# Shaping a minibinder for an ExbD/TolR family protein

How do you hold on to a surface that is partly greasy and partly polar? That is the problem posed by this site on an ExbD/TolR family protein from Moraxella atlantae. A helix and neighbouring strands present hydrocarbon and aromatic side chains, while the loops beside them carry amides and charges. A binder has to cover the first kind without stranding the second away from water.

Here is the target: MQISIDKNGQLFWDDTAITFAELDTRFAEQGRLAEPPTIQLCADQDSRYDTVAQVLATASQNQLTKIAFVNDL

And here is our starting minibinder, 93 residues long: SNELGKKVEKALERVMKVLEEAIKKAKGEEKQMYKNALYQAQLLDRHVKEQHPLIMLAIRIFAEIMENQVEDPELKKAFKELRKLAEKFLEEN

Co-folded model of the target and the binder:
């Protein structure tokens, strides 16, 4: 699955816009899986640093440690 | 602290330099992983001098993830040093 952050700080779960509260809920669900997925993080080059940091912190809090940074797309 | 923040800056700069060298020698998926990591490090570097707690948190998490993913001993060491310094900064605020 891919988490995208656009230049305005909008979060996307794949192609669907989501809120941060929804991100936390979905990350918790993924973290309870026997084999948690790899998360592809794609942040726009103009993304706010606090949004990126919050996504990473939320993933870590939910035991999601397999993260691939995809920042060239 | 200002002193710890400057150490984090230097450790991040070292990570970028080691990544640049590793990219020259790497191939395939490993090369692309290093290029993506370098891009992420450059984004963080734009803000590291601000010494903002959220940036230092992002640096710590980034370094931890990369430390566990890279097999290159020099890269692993550079990311480990970055993670430890960012952790110290966050502990001291």
């Amino acid at each position: 699955m891919q988490i995208s952050i656009d230049k305005n700080g909008q979060l996307f779960w794949d192609d669907t816009a989501i809120t941060f509260a929804e991100l936390d809920t979905r990350f918790a669900e993924q973290g309870r899986l026997a084999e948690p997925p790899t998360i592809q993080l794609c942040a726009d080059q103009d993304s706010r640093y606090d949004t990126v940091a919050q996504v990473l912190a939320t993933a870590s809090q939910n035991q999601l440690t397999k993260i691939a940074f995809v920042n060239d797309l | 602290s200002n002193e710890l923040g400057k150490k984090v800056e230097k450790a991040l700069e070292r990570v970028m330099k080691v990544l640049e060298e590793a990219i020259k020698k790497a191939k395939g998926e490993e090369k692309q992983m290093y290029k993506n990591a370098l891009y992420q490090a450059q984004l963080l570097d734009r803000h590291v001098k601000e010494q903002h707690p959220l940036i230092m948190l992002a640096i710590r998490i980034f370094a931890e993830i990369m430390e566990n993913q890279v097999e290159d001993p020099e890269l692993k060491k550079a990311f480990k040093e970055l993670r430890k310094l960012a952790e110290k900064f966050l502990e001291e605020n």

The binder meets the target with its second and third helices. Each step edits the baseline, meaning the best design so far. Every structure and outcome you will see is computed, and no affinity has been measured.

## Step 1: Gln40 to Phe

We begin on the binder's second helix, changing Gln40 to Phe. The glutamine rests against the target's Phe69. Predicted binding rises sharply, and this becomes the baseline.

The new ring keeps that contact and also reaches the target's Leu41, Val52 and Leu56, so it probably fills a hydrophobic hollow that a polar amide serves poorly. Elsewhere, binder Arg46 gains a salt bridge to target Asp46.

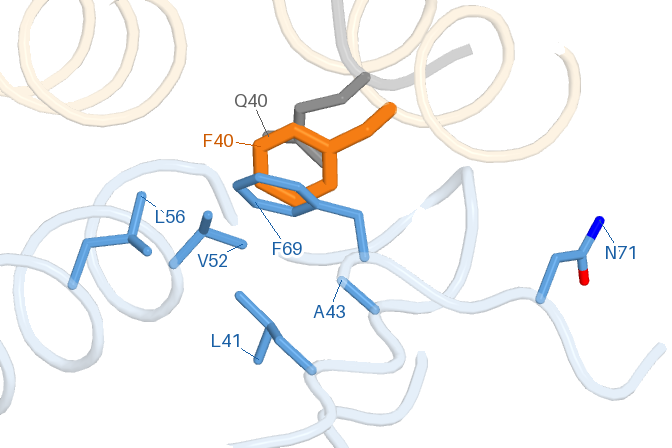
Gln40 to Phe near target Leu41, Val52, Leu56 and Phe69, with the old side chain gray, the new one orange and target residues blue. Here and below, any dashes link polar atoms that lie close in one sampled model; the text goes by what most predictions agree on, which may be fewer bonds.

## Step 2: Phe40 to Ile and Arg46 to Thr

Now we change that ring, Phe40 to Ile, together with Arg46 to Thr. Besides its salt bridge, the arginine hydrogen-bonds to the backbone of target Gln45. The computed verdict is a heavy loss.

The model cannot place this binder reliably. Isoleucine may be too short for the hollow, but either edit could be responsible.

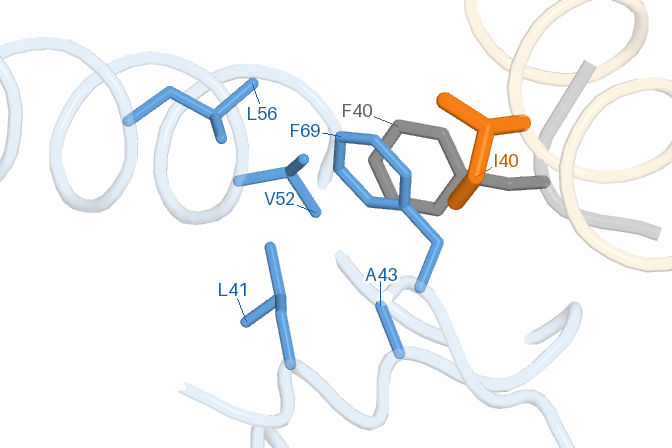
Phe40 to Ile near target Leu41, Val52, Leu56 and Phe69.

## Step 3: Leu54 to Ser

On the third helix we try Leu54 to Ser. The leucine lies against the target's Tyr49, Asp50 and Ala53. The variant behaves as a weaker binder in the prediction.

Serine only grazes the target's Tyr49 and Ala53. It likely leaves nonpolar surface uncovered, so we keep leucine.

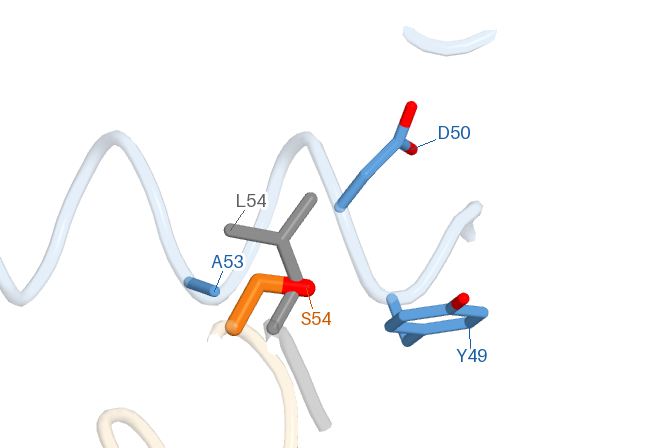
Leu54 to Ser beside target Tyr49, Asp50 and Ala53.

## Step 4: Tyr39 to Lys and Glu50 to Asp

Next come Tyr39 to Lys and Glu50 to Asp. The tyrosine touches target Gln45 and Asn71, and the glutamate hydrogen-bonds to target Tyr49. The change seems to do little to predicted binding, and the baseline stays.

Lysine forms a salt bridge with target Asp72, but the shorter aspartate loses its hold, and binder Arg46 loses its salt bridge. Gains and losses may cancel.

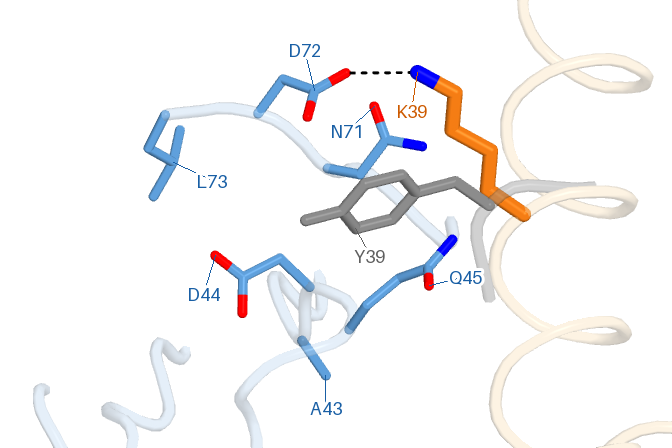
Tyr39 to Lys near target Gln45, Asn71 and Asp72.

## Step 5: Gln32 to Lys

What about Gln32 to Lys, where the binder's glutamine has no lasting contact with the target? Predicted affinity stays about the same.

Lysine finds no partner either, so the added charge presumably sits in water. We leave it behind.

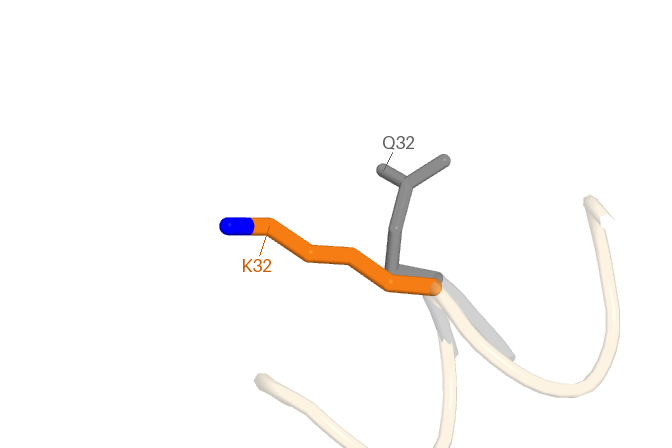
Gln32 to Lys, with no target residue close enough to draw.

## Step 6: Gln42 to His

Here the edit is Gln42 to His, at a second-helix position that just brushes target Gln45. Our model estimates essentially no change in binding.

Histidine makes the same glancing contact, probably too peripheral to matter. Glutamine stays.

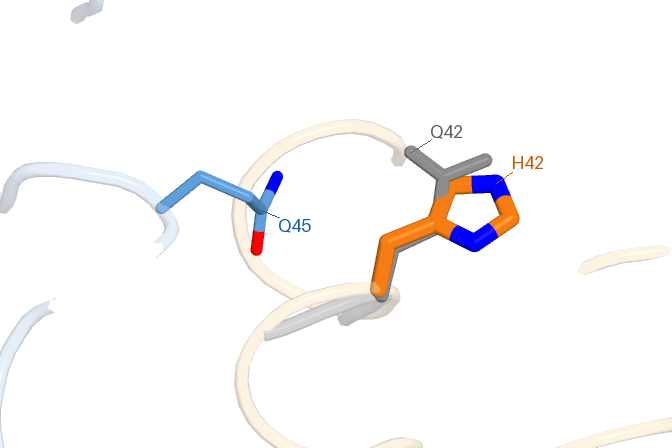
Gln42 to His beside target Gln45.

## Step 7: Arg46 to Tyr and Ala58 to Tyr

We pair Arg46 to Tyr with Ala58 to Tyr. The arginine engages target Gln45 and Asp46, while the alanine, on the third helix, sits against target Ala53. Predicted binding falls far below the baseline.

No trustworthy complex emerges. Where alanine faces alanine, a tyrosine may simply not fit, though we cannot separate that from losing the arginine.

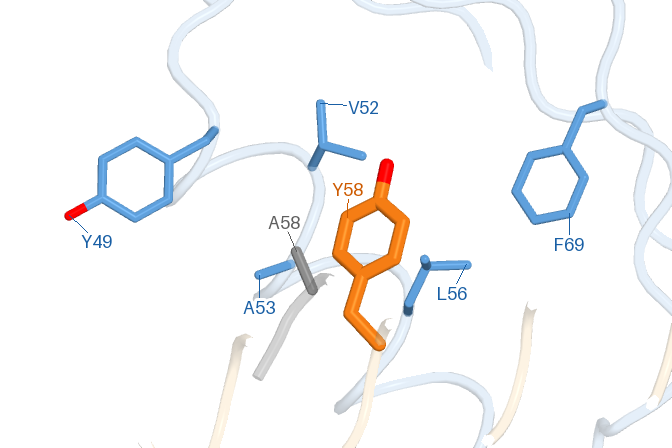
Ala58 to Tyr near target Tyr49, Val52, Ala53 and Leu56.

## Step 8: Phe62 to Ile

Now a single edit on the third helix, Phe62 to Ile. This ring leans against the target's Phe69. The computed verdict is a large loss.

Again the binder has no dependable placement. Both side chains are hydrophobic, so shape is the likely issue: branched isoleucine cannot offer a broad, flat face.

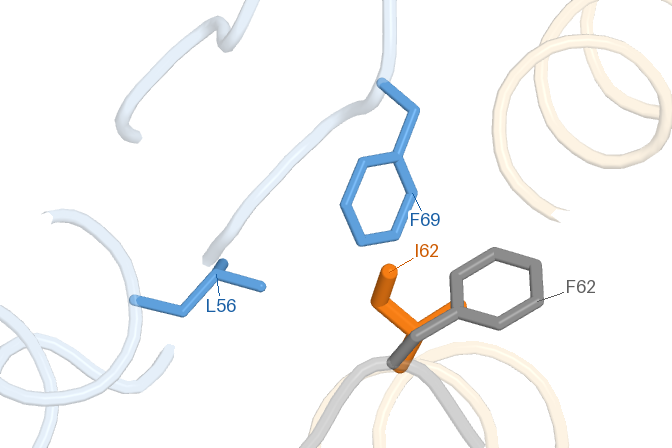
Phe62 to Ile near target Leu56 and Phe69.

## Step 9: Arg46 to Ser and Phe62 to Ala

We take Arg46 to Ser, replacing the partner of target Gln45 and Asp46, and Phe62 to Ala, replacing the ring against target Phe69. The variant is modelled as a poorer binder, and we discard it.

Serine makes no stable contact, and alanine scarcely reaches target Phe69. The drop is milder than with isoleucine at 62, hinting that an awkward shape costs more than a gap, although the second edit clouds that comparison.

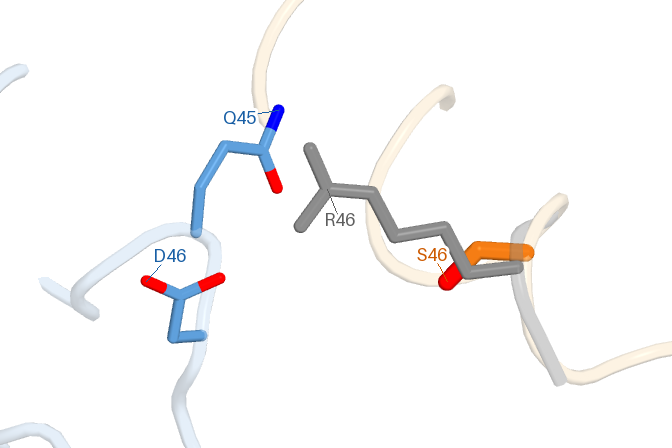
Arg46 to Ser near target Gln45 and Asp46.

## Step 10: Phe40 to Ile and Glu50 to Val

This time Phe40 to Ile comes with Glu50 to Val. The ring occupies the hollow by target Val52 and Leu56, and the glutamate bonds to target Tyr49. The change seems to hurt predicted binding badly.

The model offers no credible arrangement. Both variants with Ile40 share that fate, which casts suspicion on it, but neither tests it alone.

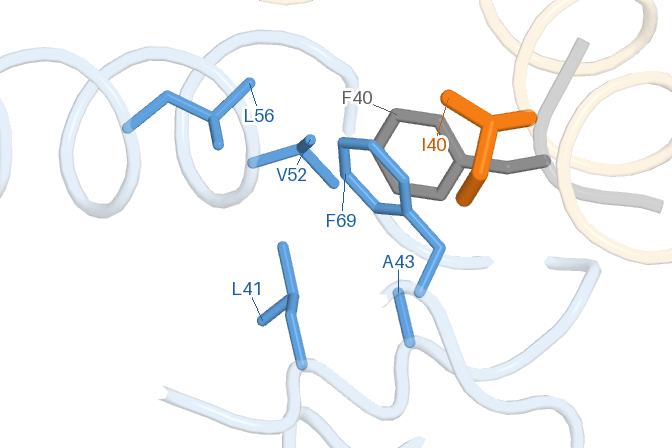
Phe40 to Ile near target Leu41, Val52, Leu56 and Phe69.

## Step 11: Ile65 to Leu

Consider an isomer swap on the third helix, Ile65 to Leu. The isoleucine touches target Ile67 and Phe69. Predicted affinity goes down, so isoleucine stays.

Leucine keeps those neighbours and adds target Thr65, while binder Arg46 loses some contact with target Gln45. These contacts do not clearly explain the drop.

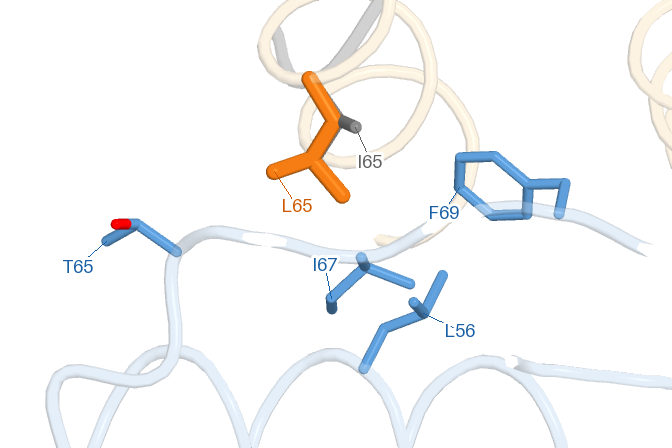
Ile65 to Leu near target Thr65, Ile67 and Phe69.

## Step 12: Tyr39 to Gln and Glu50 to Leu

We combine Tyr39 to Gln with Glu50 to Leu, again replacing the ring beside target Gln45 and Asn71 and the acid bonded to target Tyr49. Our model estimates that the pair boosts binding, and both edits enter the baseline.

Gln39 hydrogen-bonds to target Asn71 and makes a backbone hydrogen bond with target Gln45, while Leu50 nestles against target Tyr49. An amide plausibly suits the polar loops and a hydrocarbon the ring, but we cannot divide the credit. The gain comes even though binder Arg46 loses its salt bridge.

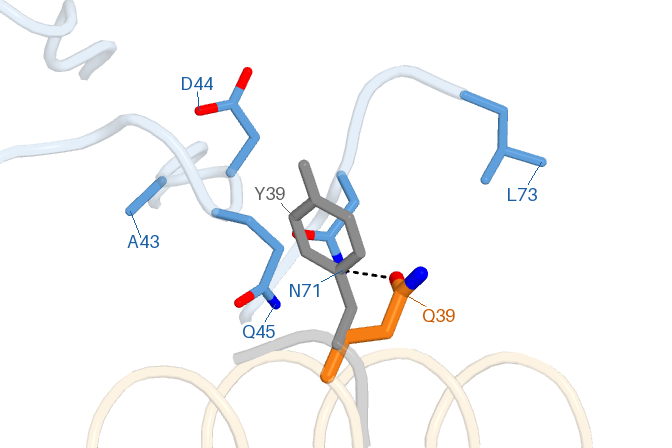
Tyr39 to Gln near target Gln45 and Asn71.

## Step 13: Leu43 to Tyr

A turn along the second helix, we try Leu43 to Tyr. The leucine touches target Ala43 and Gln45. Predicted binding climbs far above the baseline, and we carry tyrosine forward.

It lies against the target's Gln45, Tyr49 and Val52, and hydrogen-bonds to the backbone of target Ser47, Arg48 and Tyr49. The ring apparently covers nonpolar surface while delivering its hydroxyl to the loop. Binder His52 and Leu54 also regain contact with target Tyr49.

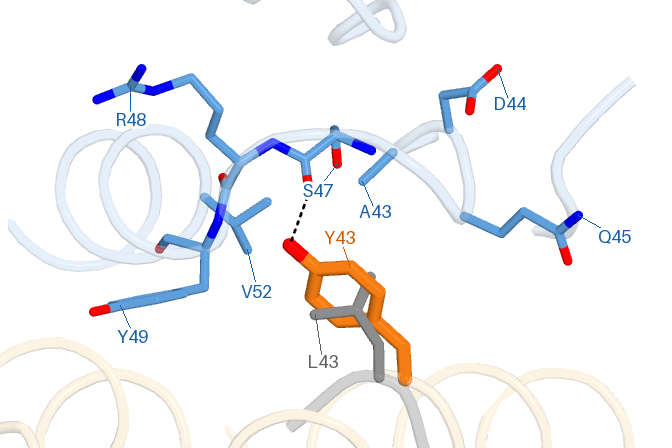
Leu43 to Tyr near target Gln45, Ser47, Arg48, Tyr49 and Val52.

## Step 14: Tyr43 to Ile

At the same position we try Tyr43 to Ile, replacing the ring and its bonds to the target backbone. The computed verdict is a steep loss, so tyrosine remains.

Isoleucine reaches only target Ala43 and Gln45, as leucine did. Greasiness alone seems insufficient here, though we cannot tell whether ring or hydroxyl matters more.

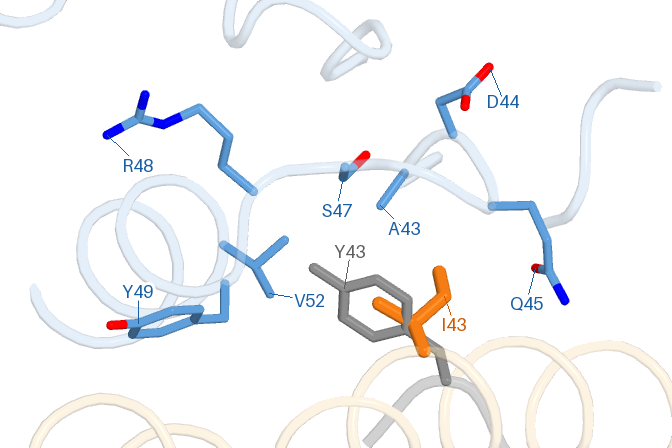
Tyr43 to Ile near target Ala43, Gln45, Ser47, Arg48 and Tyr49.

## Step 15: Leu54 to Glu and Ile61 to Gln

On the third helix we make Leu54 to Glu and Ile61 to Gln. The leucine covers target Tyr49, Asp50 and Ala53, and the isoleucine covers target Leu56 and Ala57. The variant behaves as a severely compromised binder in the model.

Glu54 puts a negative charge beside target Asp50. Gln61 keeps only target Leu56, which binder Phe40 no longer touches. Repulsion and lost hydrophobic cover could both contribute.

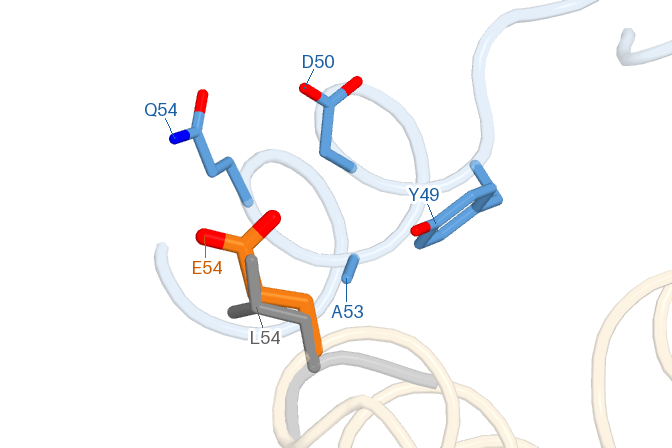
Leu54 to Glu beside target Tyr49, Asp50 and Ala53.

## Step 16: Ile65 to Leu

We revisit Ile65 to Leu on the current baseline, where the isoleucine still meets target Ile67 and Phe69. The change again seems to hurt predicted binding.

Leucine once more adds target Thr65, and this time binder Asn36 loses target Val70. The cause remains unclear, but the repeat suggests a preference for isoleucine's shape.

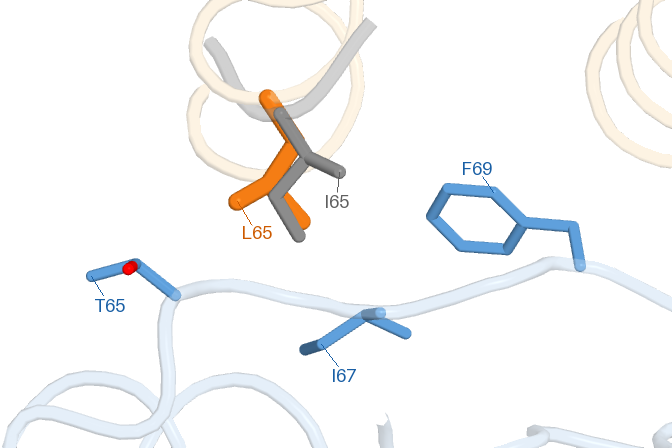
Ile65 to Leu near target Thr65, Ile67 and Phe69.

## Step 17: Gln39 to Lys

Here we make Gln39 to Lys, replacing the amide that hydrogen-bonds to target Asn71. Predicted affinity holds roughly level, and we keep glutamine.

Lysine still touches target Asn71 but trades the hydrogen bond for a salt bridge with target Asp72, apparently an even exchange.

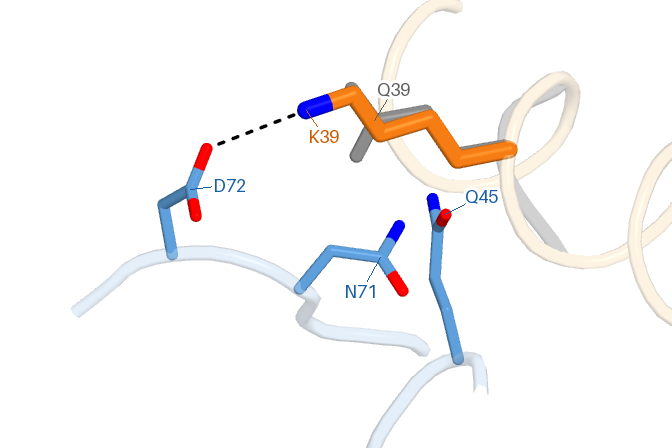
Gln39 to Lys near target Gln45, Asn71 and Asp72.

## What this target wants

The best design comes from step 13 and carries Tyr39 to Gln, Gln40 to Phe, Leu43 to Tyr and Glu50 to Leu. It is predicted to bind far better than the start, with a confidently modelled interface.

Here is its sequence: SNELGKKVEKALERVMKVLEEAIKKAKGEEKQMYKNALQFAQYLDRHVKLQHPLIMLAIRIFAEIMENQVEDPELKKAFKELRKLAEKFLEEN

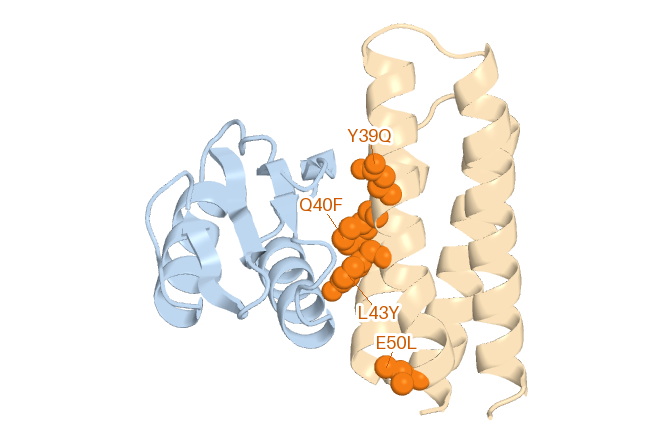
The final complex, with the target pale blue, the binder pale orange and side chains that differ from the start as orange spheres.

The predictions favor aromatic anchors on the binder: Phe40 in the hollow by target Val52, Leu56 and Phe69, Tyr43 reaching the backbone of target residues 47 to 49, and Phe62 against target Phe69. Around them, they favor hydrophobic Leu54 and Ile65 and, on evidence from paired edits only, Leu50, Ile61 and a small residue at 58.

Binder position 39 accepts glutamine or lysine, and the edits at 32 and 42 make little difference. Binder Asn36 and Gln69 hydrogen-bond to the target's backbone but go untested, and Arg46 is never changed alone.

The predictions argue against swapping the anchoring rings for isoleucine, putting leucine at 65 or shrinking Leu54 to serine. More tentatively, they warn against bulk facing target Ala53, a polar residue at binder position 61 and negative charge beside target Asp50.